Researcher: The target is an Activator of Hsp90 ATPase 1 family protein from Bacteroidota: MCMKNQTKITAEPGRQELFITREFEAPPEMVFKAFTIPEWLAQWMLPAEQNMRVDFMDYKTGGSYRFILSNINGRDIGIFGVVHEVSAPERIIRTFEYEGLPERGHLALEKTVFETLPGERTKVTIQFICESVEYRDGLVNSGMEKHTSESHKKLDELLAKSNATN

The starting minibinder is: MLEKLKERLRERMPDEDVKVLGILQIFGNDNAIITYNGKLLIVQIADEDENIDDDSDEMVDRAVDKIIKAIEKQ

Modelled complex:
Amino acid sequence: MCMKNQTKITAEPGRQELFITREFEAPPEMVFKAFTIPEWLAQWMLPAEQNMRVDFMDYKTGGSYRFILSNINGRDIGIFGVVHEVSAPERIIRTFEYEGLPERGHLALEKTVFETLPGERTKVTIQFICESVEYRDGLVNSGMEKHTSESHKKLDELLAKSNATN
Amino acid sequence: MLEKLKERLRERMPDEDVKVLGILQIFGNDNAIITYNGKLLIVQIADEDENIDDDSDEMVDRAVDKIIKAIEKQ
């Protein structure tokens, strides 16, 4: 078997949205845990040589979250937002904003959907809806695909270990 | 680097509505976060292997050129 799950980014020219899709070898309940439990999320969300810490993560309608992203050679970056929906194990809807700018309001809407696939597998689709085409293009052109693909490979490893112990 | 970017952009685009909001490491790369006519742009100015604290004229000029190029694609 030479199949490998791949992270794919789809961003039609001139649109404010992008889609990240990836299949995982675990059922939706387990993949959803990896996106919603702080200790799991911190293990995979960033590629090697970067660290993520959950400051707070109140995942419910009207809740909020703040994550701290650290690079070994760089300054910490905060990301934060407001939670619109957490429907286990199917969907998460939240806003996304970078911390530390002198002005507020430059955000994206992030929708994550977890779909059951045959064979105890899951398809994850993340839709980012940005405030402008320029913002969307900036994310894509800043190394999003490589960065996200590396993180998803770490998630594969986490899921494989957790699935084996269940 | 941030203050030099602001200074150099004012010199090269004195009549444009351009602001440099900051430099953030996004997806492992250093990015200038700017607004142009009120719209946010994210412009990669260094990769993770480069020293963003090197604010030599050469490094600043390259970063400014990337920002201007991104603006010109509007």

Modeller: All structures and effects here come from computed predictions of the interface, not from measurements.

Researcher: The first trial is p.Leu40Val + p.Ile42Val + p.Glu48Lys. On binder strand 3, Leu40 touches target His106 and Tyr135, and Ile42 touches target Tyr135, Gly138 and Leu139. Loop residue Glu48 has no stable partner. What happens?

Modeller: Predicted binding is weaker, so the starting design remains the parent. Val40 trades Tyr135 for target Glu131, Val42 loses Leu139, and Lys48 grazes target Asn73. Thinner hydrophobic packing may be responsible.

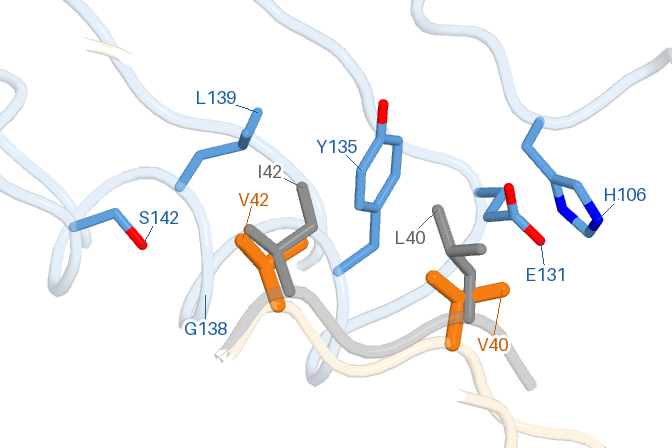
Substitutions p.Leu40Val + p.Ile42Val, with old side chains gray, new ones orange, and target residues including His106, Tyr135 and Leu139 blue. The close-ups each come from a single predicted structure, whose polar contacts are dashed; only those that persist from model to model count as bonds in the text.

Researcher: And p.Lys19Arg + p.Ile33Phe + p.Asp47Glu? Lys19 on strand 1 forms a salt bridge with target Glu103, Ile33 on strand 2 meets target Leu101, and loop residue Asp47 has no lasting contact.

Modeller: Predicted binding is improved, and this becomes the parent. Arg19 keeps the bridge, Glu47 stays unengaged, and Phe33 adds target Tyr98. The ring plausibly fills this hydrophobic patch better, though its effect is not isolated.

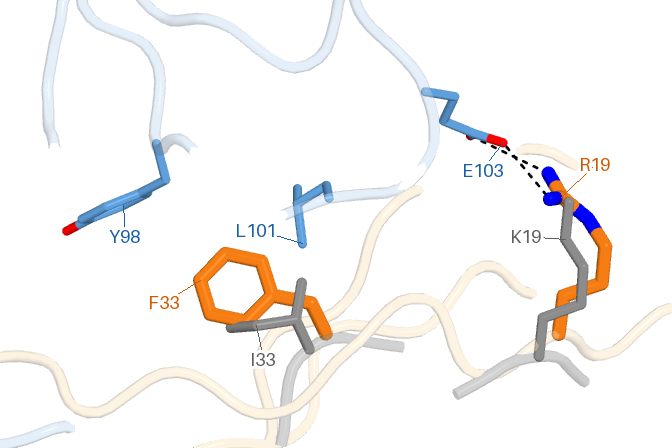
Substitutions p.Lys19Arg + p.Ile33Phe beside target Tyr98, Leu101 and Glu103.

Researcher: What about p.Arg19Ser + p.Phe33Tyr + p.Ile52Val, changing those two contact residues and a loop residue that brushes target Arg75?

Modeller: It is a much poorer predicted binder. Ser19 loses the salt bridge, Tyr33 loses target Tyr98, and Val52 has no regular contact. Any of these could contribute.

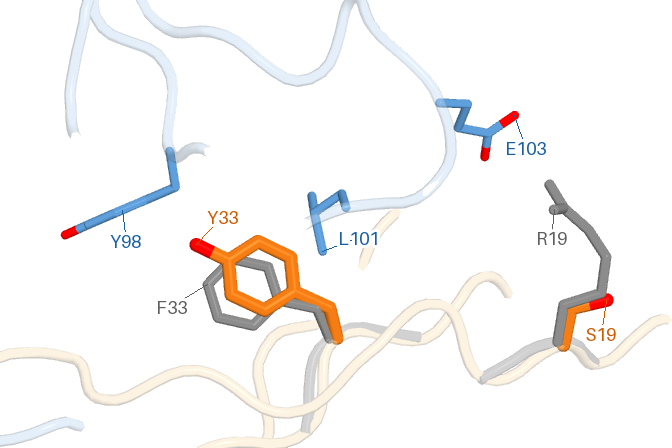
Substitutions p.Arg19Ser + p.Phe33Tyr beside target Tyr98, Leu101 and Glu103.

Researcher: Next is p.Leu21Met + p.Gln25Ala + p.Leu40Pro. On strand 1, Leu21 rests against target Pro102 and Glu103, and Gln25 skims the area around target Asn71. Besides its packing, Leu40 makes a backbone hydrogen bond to target Ser132.

Modeller: Predicted binding is reduced. Met21 and Ala25 keep similar contacts. Pro40 gains a backbone bond to target Tyr135 but leaves His106, and binder Phe33 slips off target Tyr98, suggesting a less favorable seating.

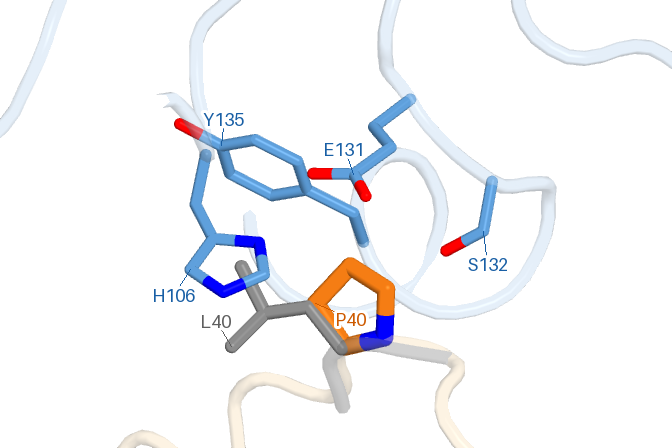
Substitution p.Leu40Pro with target His106, Glu131, Ser132 and Tyr135.

Researcher: And p.Leu24Ala + p.Ile26Met? Both strand 1 residues touch target Tyr98, with Leu24 also on target Leu101 and Ile26 on target Ser142.

Modeller: This is expected to be a far weaker binder. No reliable placement emerges, so lost packing around Tyr98 is only a guess.

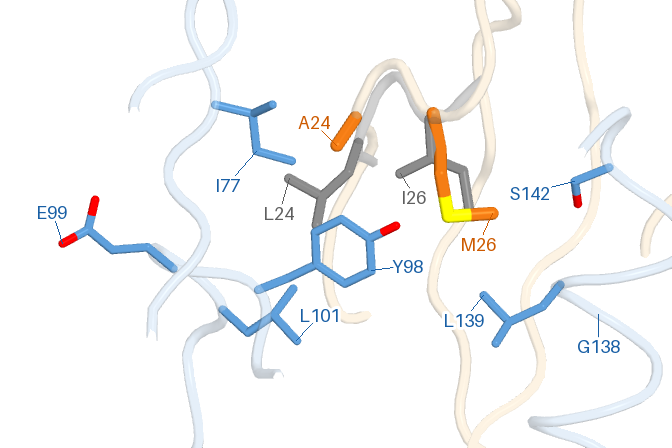
Substitutions p.Leu24Ala + p.Ile26Met with target Tyr98, Leu101 and Ser142.

Researcher: What of p.Leu21Val + p.Ile26Lys + p.Ile52Trp? The old residues' target partners include Pro102, Tyr98 and, faintly, Arg75, respectively.

Modeller: Predicted binding is much weaker, and the binder's position is uncertain. Burying lysine's charge in a hydrophobic site could be costly.

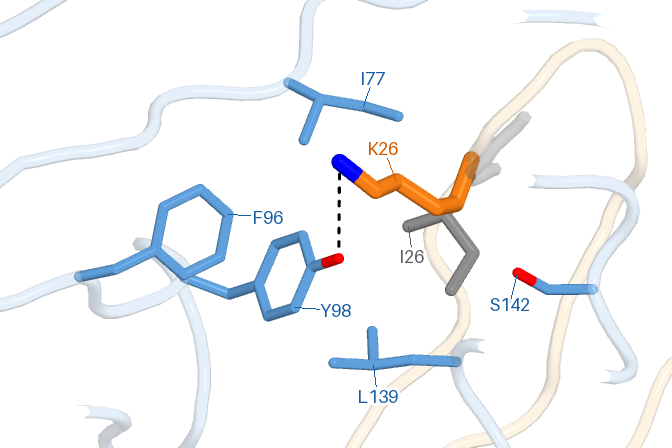
Substitution p.Ile26Lys with target Tyr98, Leu139 and Ser142.

Researcher: How does p.Gln25Thr fare alone, where glutamine only skims target Asn71 and its neighbors?

Modeller: Predicted binding is essentially unchanged, and the parent stays. Thr25 hydrogen-bonds with target Asn71 and Asn73, but such bonds may merely replace those to water.

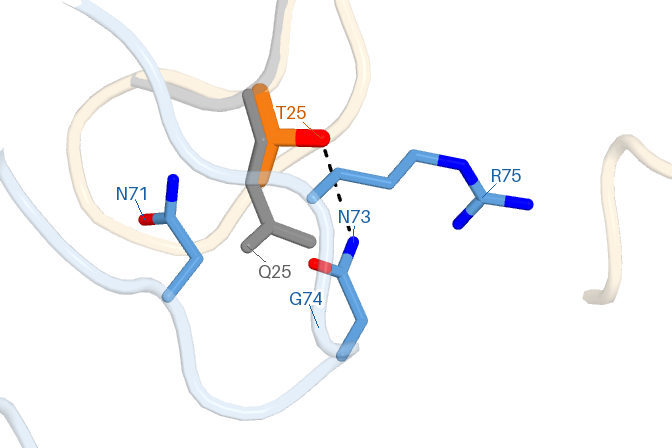
Substitution p.Gln25Thr with target Asn71, Asn73, Gly74 and Arg75.

Researcher: And p.Phe33Tyr alone, at the ring lying against target Tyr98 and Leu101?

Modeller: Predicted binding is greatly reduced. Tyr33 keeps Leu101 but loses Tyr98. The added hydroxyl probably suits this site poorly, which could also account for the earlier trial containing it.

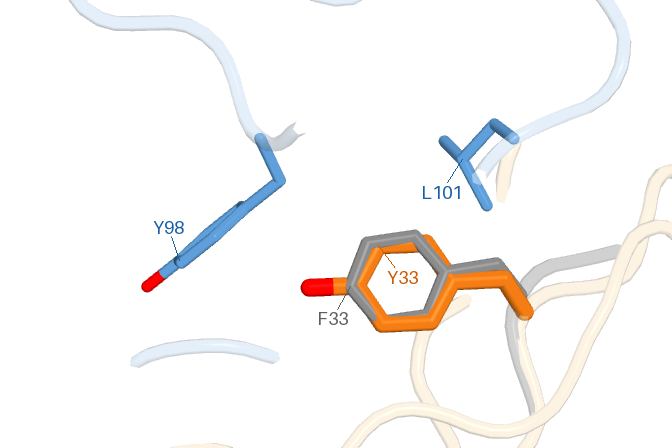
Substitution p.Phe33Tyr with target Tyr98 and Leu101.

Researcher: Next is p.Asn31Ser + p.Leu40Val. Asn31 on strand 2 hydrogen-bonds to target Ser142, and Leu40 contacts target His106, Ser132 and Tyr135.

Modeller: This is a better predicted binder and becomes the parent. Ser31 only grazes Ser142, while Val40 keeps His106 and Tyr135. Elsewhere, binder Leu24 gains target Gly100 and binder Lys39 bridges to target Glu134, so the benefit may be indirect. Valine at 40 is apparently acceptable, which points to the other substitutions in the first trial.

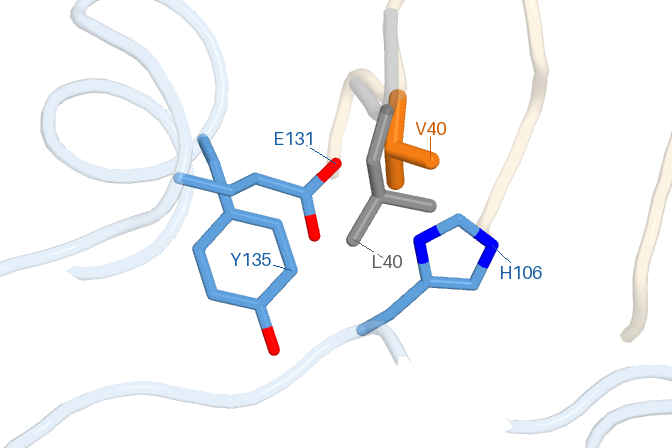
Substitution p.Leu40Val with target His106, Glu131 and Tyr135.

Researcher: What about p.Leu21Asn + p.Leu24Tyr + p.Phe27Leu? Leu21 touches target Pro102, and Leu24 the target's Tyr98 patch. Loop residue Phe27 nestles among target Leu139, Ser142, Gly143, Met144 and His147.

Modeller: Predicted binding is far weaker, with no trustworthy arrangement to inspect. Three hydrophobic contacts change shape or polarity together, and any might matter.

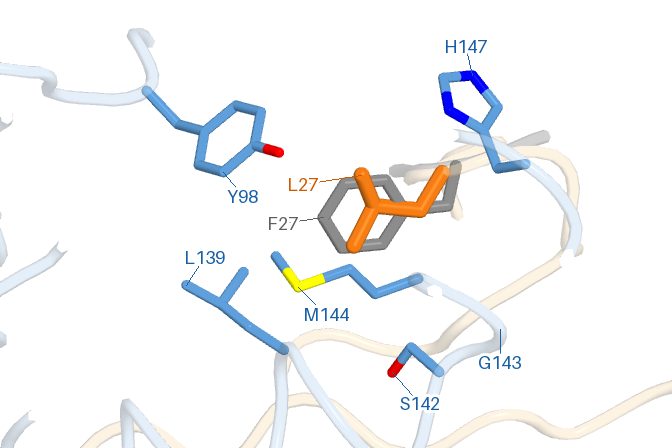
Substitution p.Phe27Leu with target Leu139, Met144 and His147.

Researcher: And p.Ile26Pro + p.Phe33Met + p.Leu41Ser? Ile26 and Phe33 share target Tyr98, while Leu41 on strand 3 leans on target Glu134.

Modeller: It is a far poorer predicted binder. Met33 and Ser41 keep their partners, but Pro26 makes only glancing contacts, and binder Leu24 loses target Gly100 and Leu101. Proline may distort strand 1.

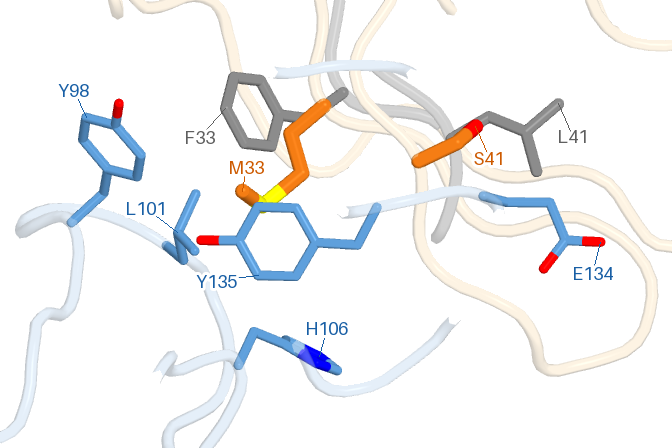
Substitutions p.Phe33Met + p.Leu41Ser with target Tyr98, Leu101 and Glu134.

Researcher: How about p.Gln25Arg + p.Phe27Leu? In this parent, Gln25 hydrogen-bonds to target Asn71, and Phe27 still sits by target Met144.

Modeller: Predicted binding is sharply reduced, and the complex is uncertain. Both trials with Leu27 fare this way, hinting that the ring matters, though neither isolates it.

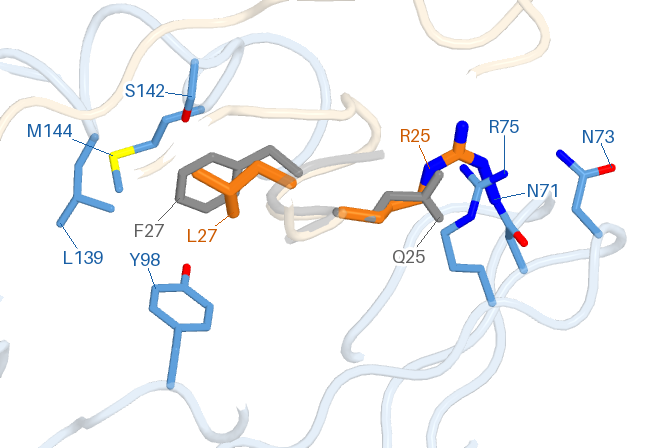
Substitutions p.Gln25Arg + p.Phe27Leu with target Asn71, Leu139 and Met144.

Researcher: And p.Arg19Gln + p.Val40Thr, where Arg19 pairs with target Glu103 and Val40 touches target His106 and Tyr135?

Modeller: This is expected to be a weaker binder. Gln19 loses the salt bridge, and Thr40's new hydrogen bonds to target His106, Glu131 and Tyr135 apparently do not compensate.

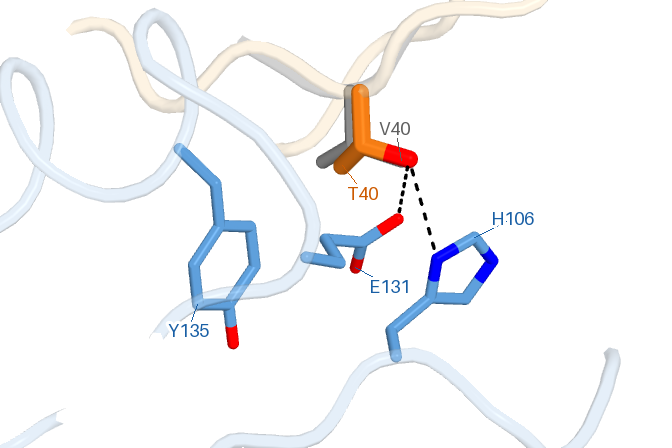
Substitution p.Val40Thr with target His106, Glu131 and Tyr135.

Researcher: Next is p.Asp30Leu + p.Lys39Glu. Asp30 on strand 2 brushes target Arg75, and Lys39 on strand 3 bridges to target Glu134.

Modeller: Predicted binding is weaker. Leu30 lies against Arg75, but Glu39 puts a negative charge beside Glu134, and binder Glu48 nears target Glu49. Repulsion is a likely cause.

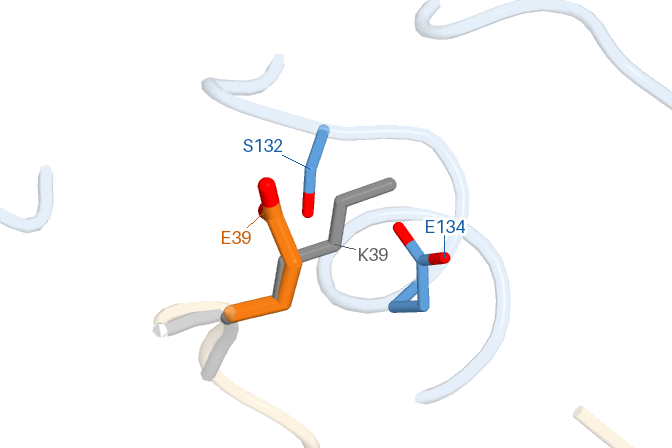
Substitution p.Lys39Glu with target Ser132 and Glu134.

Researcher: What does p.Thr35Lys do? This strand 2 threonine hardly reaches target Glu103.

Modeller: Predicted binding is stronger, making this the parent. Lys35 forms a salt bridge with Glu103, probably because it supplies both reach and a complementary charge.

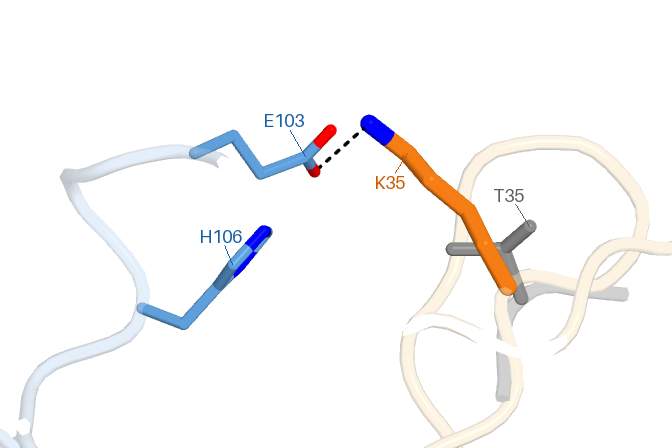
Substitution p.Thr35Lys with target Glu103 and His106.

Researcher: And p.Leu21Arg + p.Ile42Leu? Leu21 covers target Pro102 and Glu103, and Ile42 meets target Tyr135, Gly138 and Leu139.

Modeller: It is a much poorer predicted binder. Leu42 keeps the same partners. Arg21 bridges to Glu103, but binder Arg19 loses its bridge and binder Phe33 loses target Tyr98. The new pairing seems to displace existing contacts.

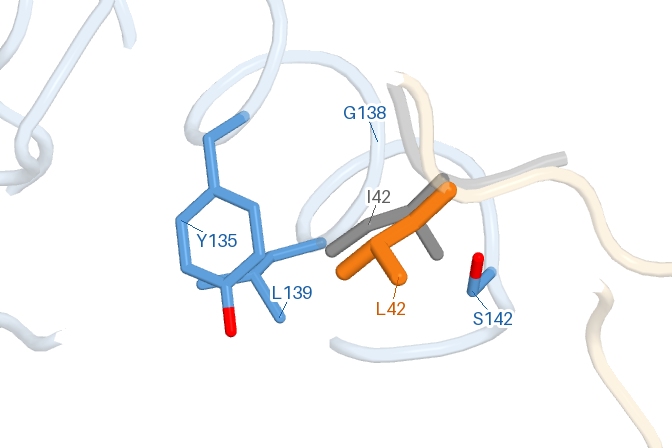
Substitution p.Ile42Leu with target Tyr135, Gly138 and Leu139.

Researcher: What about p.Phe27Tyr + p.Asp30Gln + p.Leu41Val? Phe27 occupies the site by target Met144, Asp30 now bridges to target Arg75, and Leu41 touches target Glu134.

Modeller: Predicted binding is reduced. Tyr27 retains the ring's contacts, but Gln30 loses the bridge and Val41 scarcely reaches Glu134. Those losses may explain it.

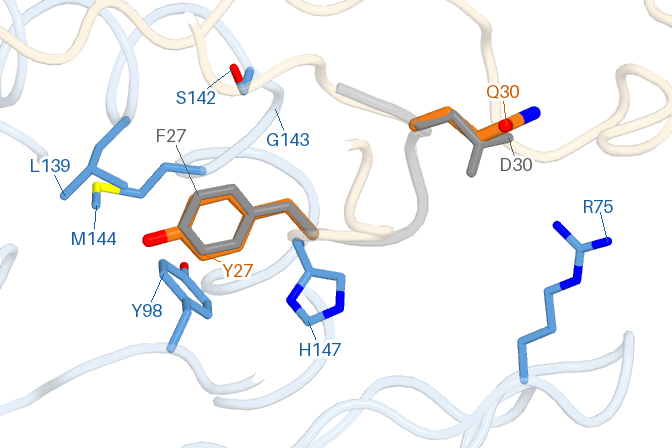
Substitutions p.Phe27Tyr + p.Asp30Gln with target Arg75, Met144 and His147.

Researcher: And p.Phe33Tyr + p.Lys35Gly + p.Glu48Asp? Phe33 touches target Tyr98, Leu101 and Tyr135, while Lys35 and Glu48 pair with target Glu103 and Lys146, respectively.

Modeller: Predicted binding is far weaker, so the parent stays. Tyr33 retains only Leu101, and both salt bridges disappear, probably compounding the harm that tyrosine does alone.

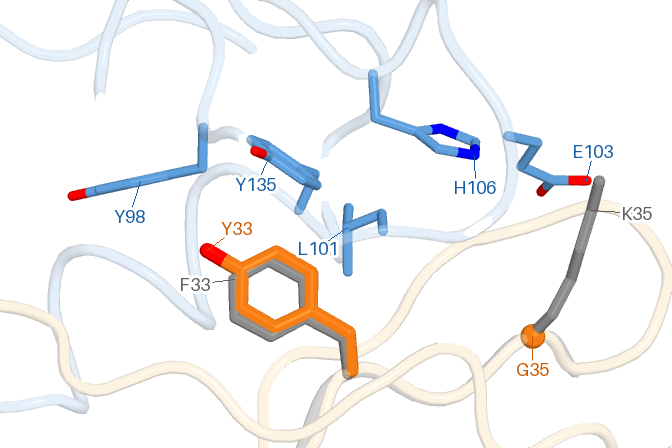
Substitutions p.Phe33Tyr + p.Lys35Gly with target Tyr98, Leu101, Glu103 and Tyr135.

Researcher: Which design comes out best?

Modeller: The one carrying p.Lys19Arg + p.Asn31Ser + p.Ile33Phe + p.Thr35Lys + p.Leu40Val + p.Asp47Glu. Its interface is confidently modelled, and it is expected to be a far stronger binder than the start: MLEKLKERLRERMPDEDVRVLGILQIFGNDSAFIKYNGKVLIVQIAEEDENIDDDSDEMVDRAVDKIIKAIEKQ

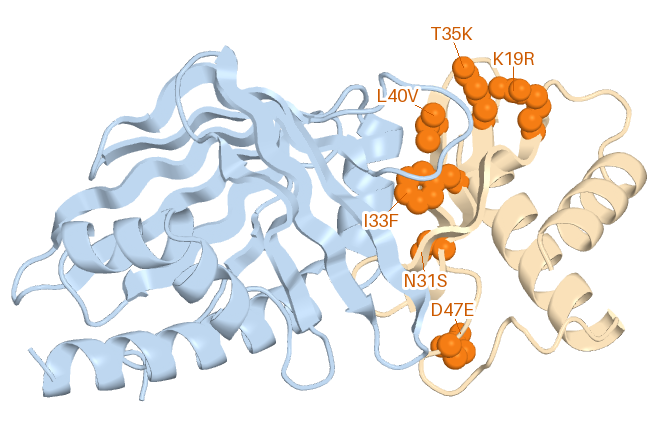
The whole final complex, with the target pale blue, the binder pale orange, and side chains that differ from the start as orange spheres.

Researcher: What does this target want from a binder?

Modeller: The predictions favor a hydrophobic center, with binder Leu24, Ile26 and Phe33 around target Tyr98, binder Phe27 by target Met144 and His147, and binder Val40 and Ile42 against target Tyr135. Binder Leu21 and Leu41 extend that packing.

Around it, they favor complementary charges: binder Arg19 and Lys35 for target Glu103, Lys39 for target Glu134, Asp30 for target Arg75, and Glu48 for target Lys146.

Single substitutions give the clearest advice: choose lysine over threonine at 35, avoid tyrosine at 33, and expect little from extra hydrogen bonds at 25. Combined trials argue more tentatively against resizing Leu24, putting lysine or proline at 26, removing the ring at 27, losing the positive charge at 19, or placing an acid at 39.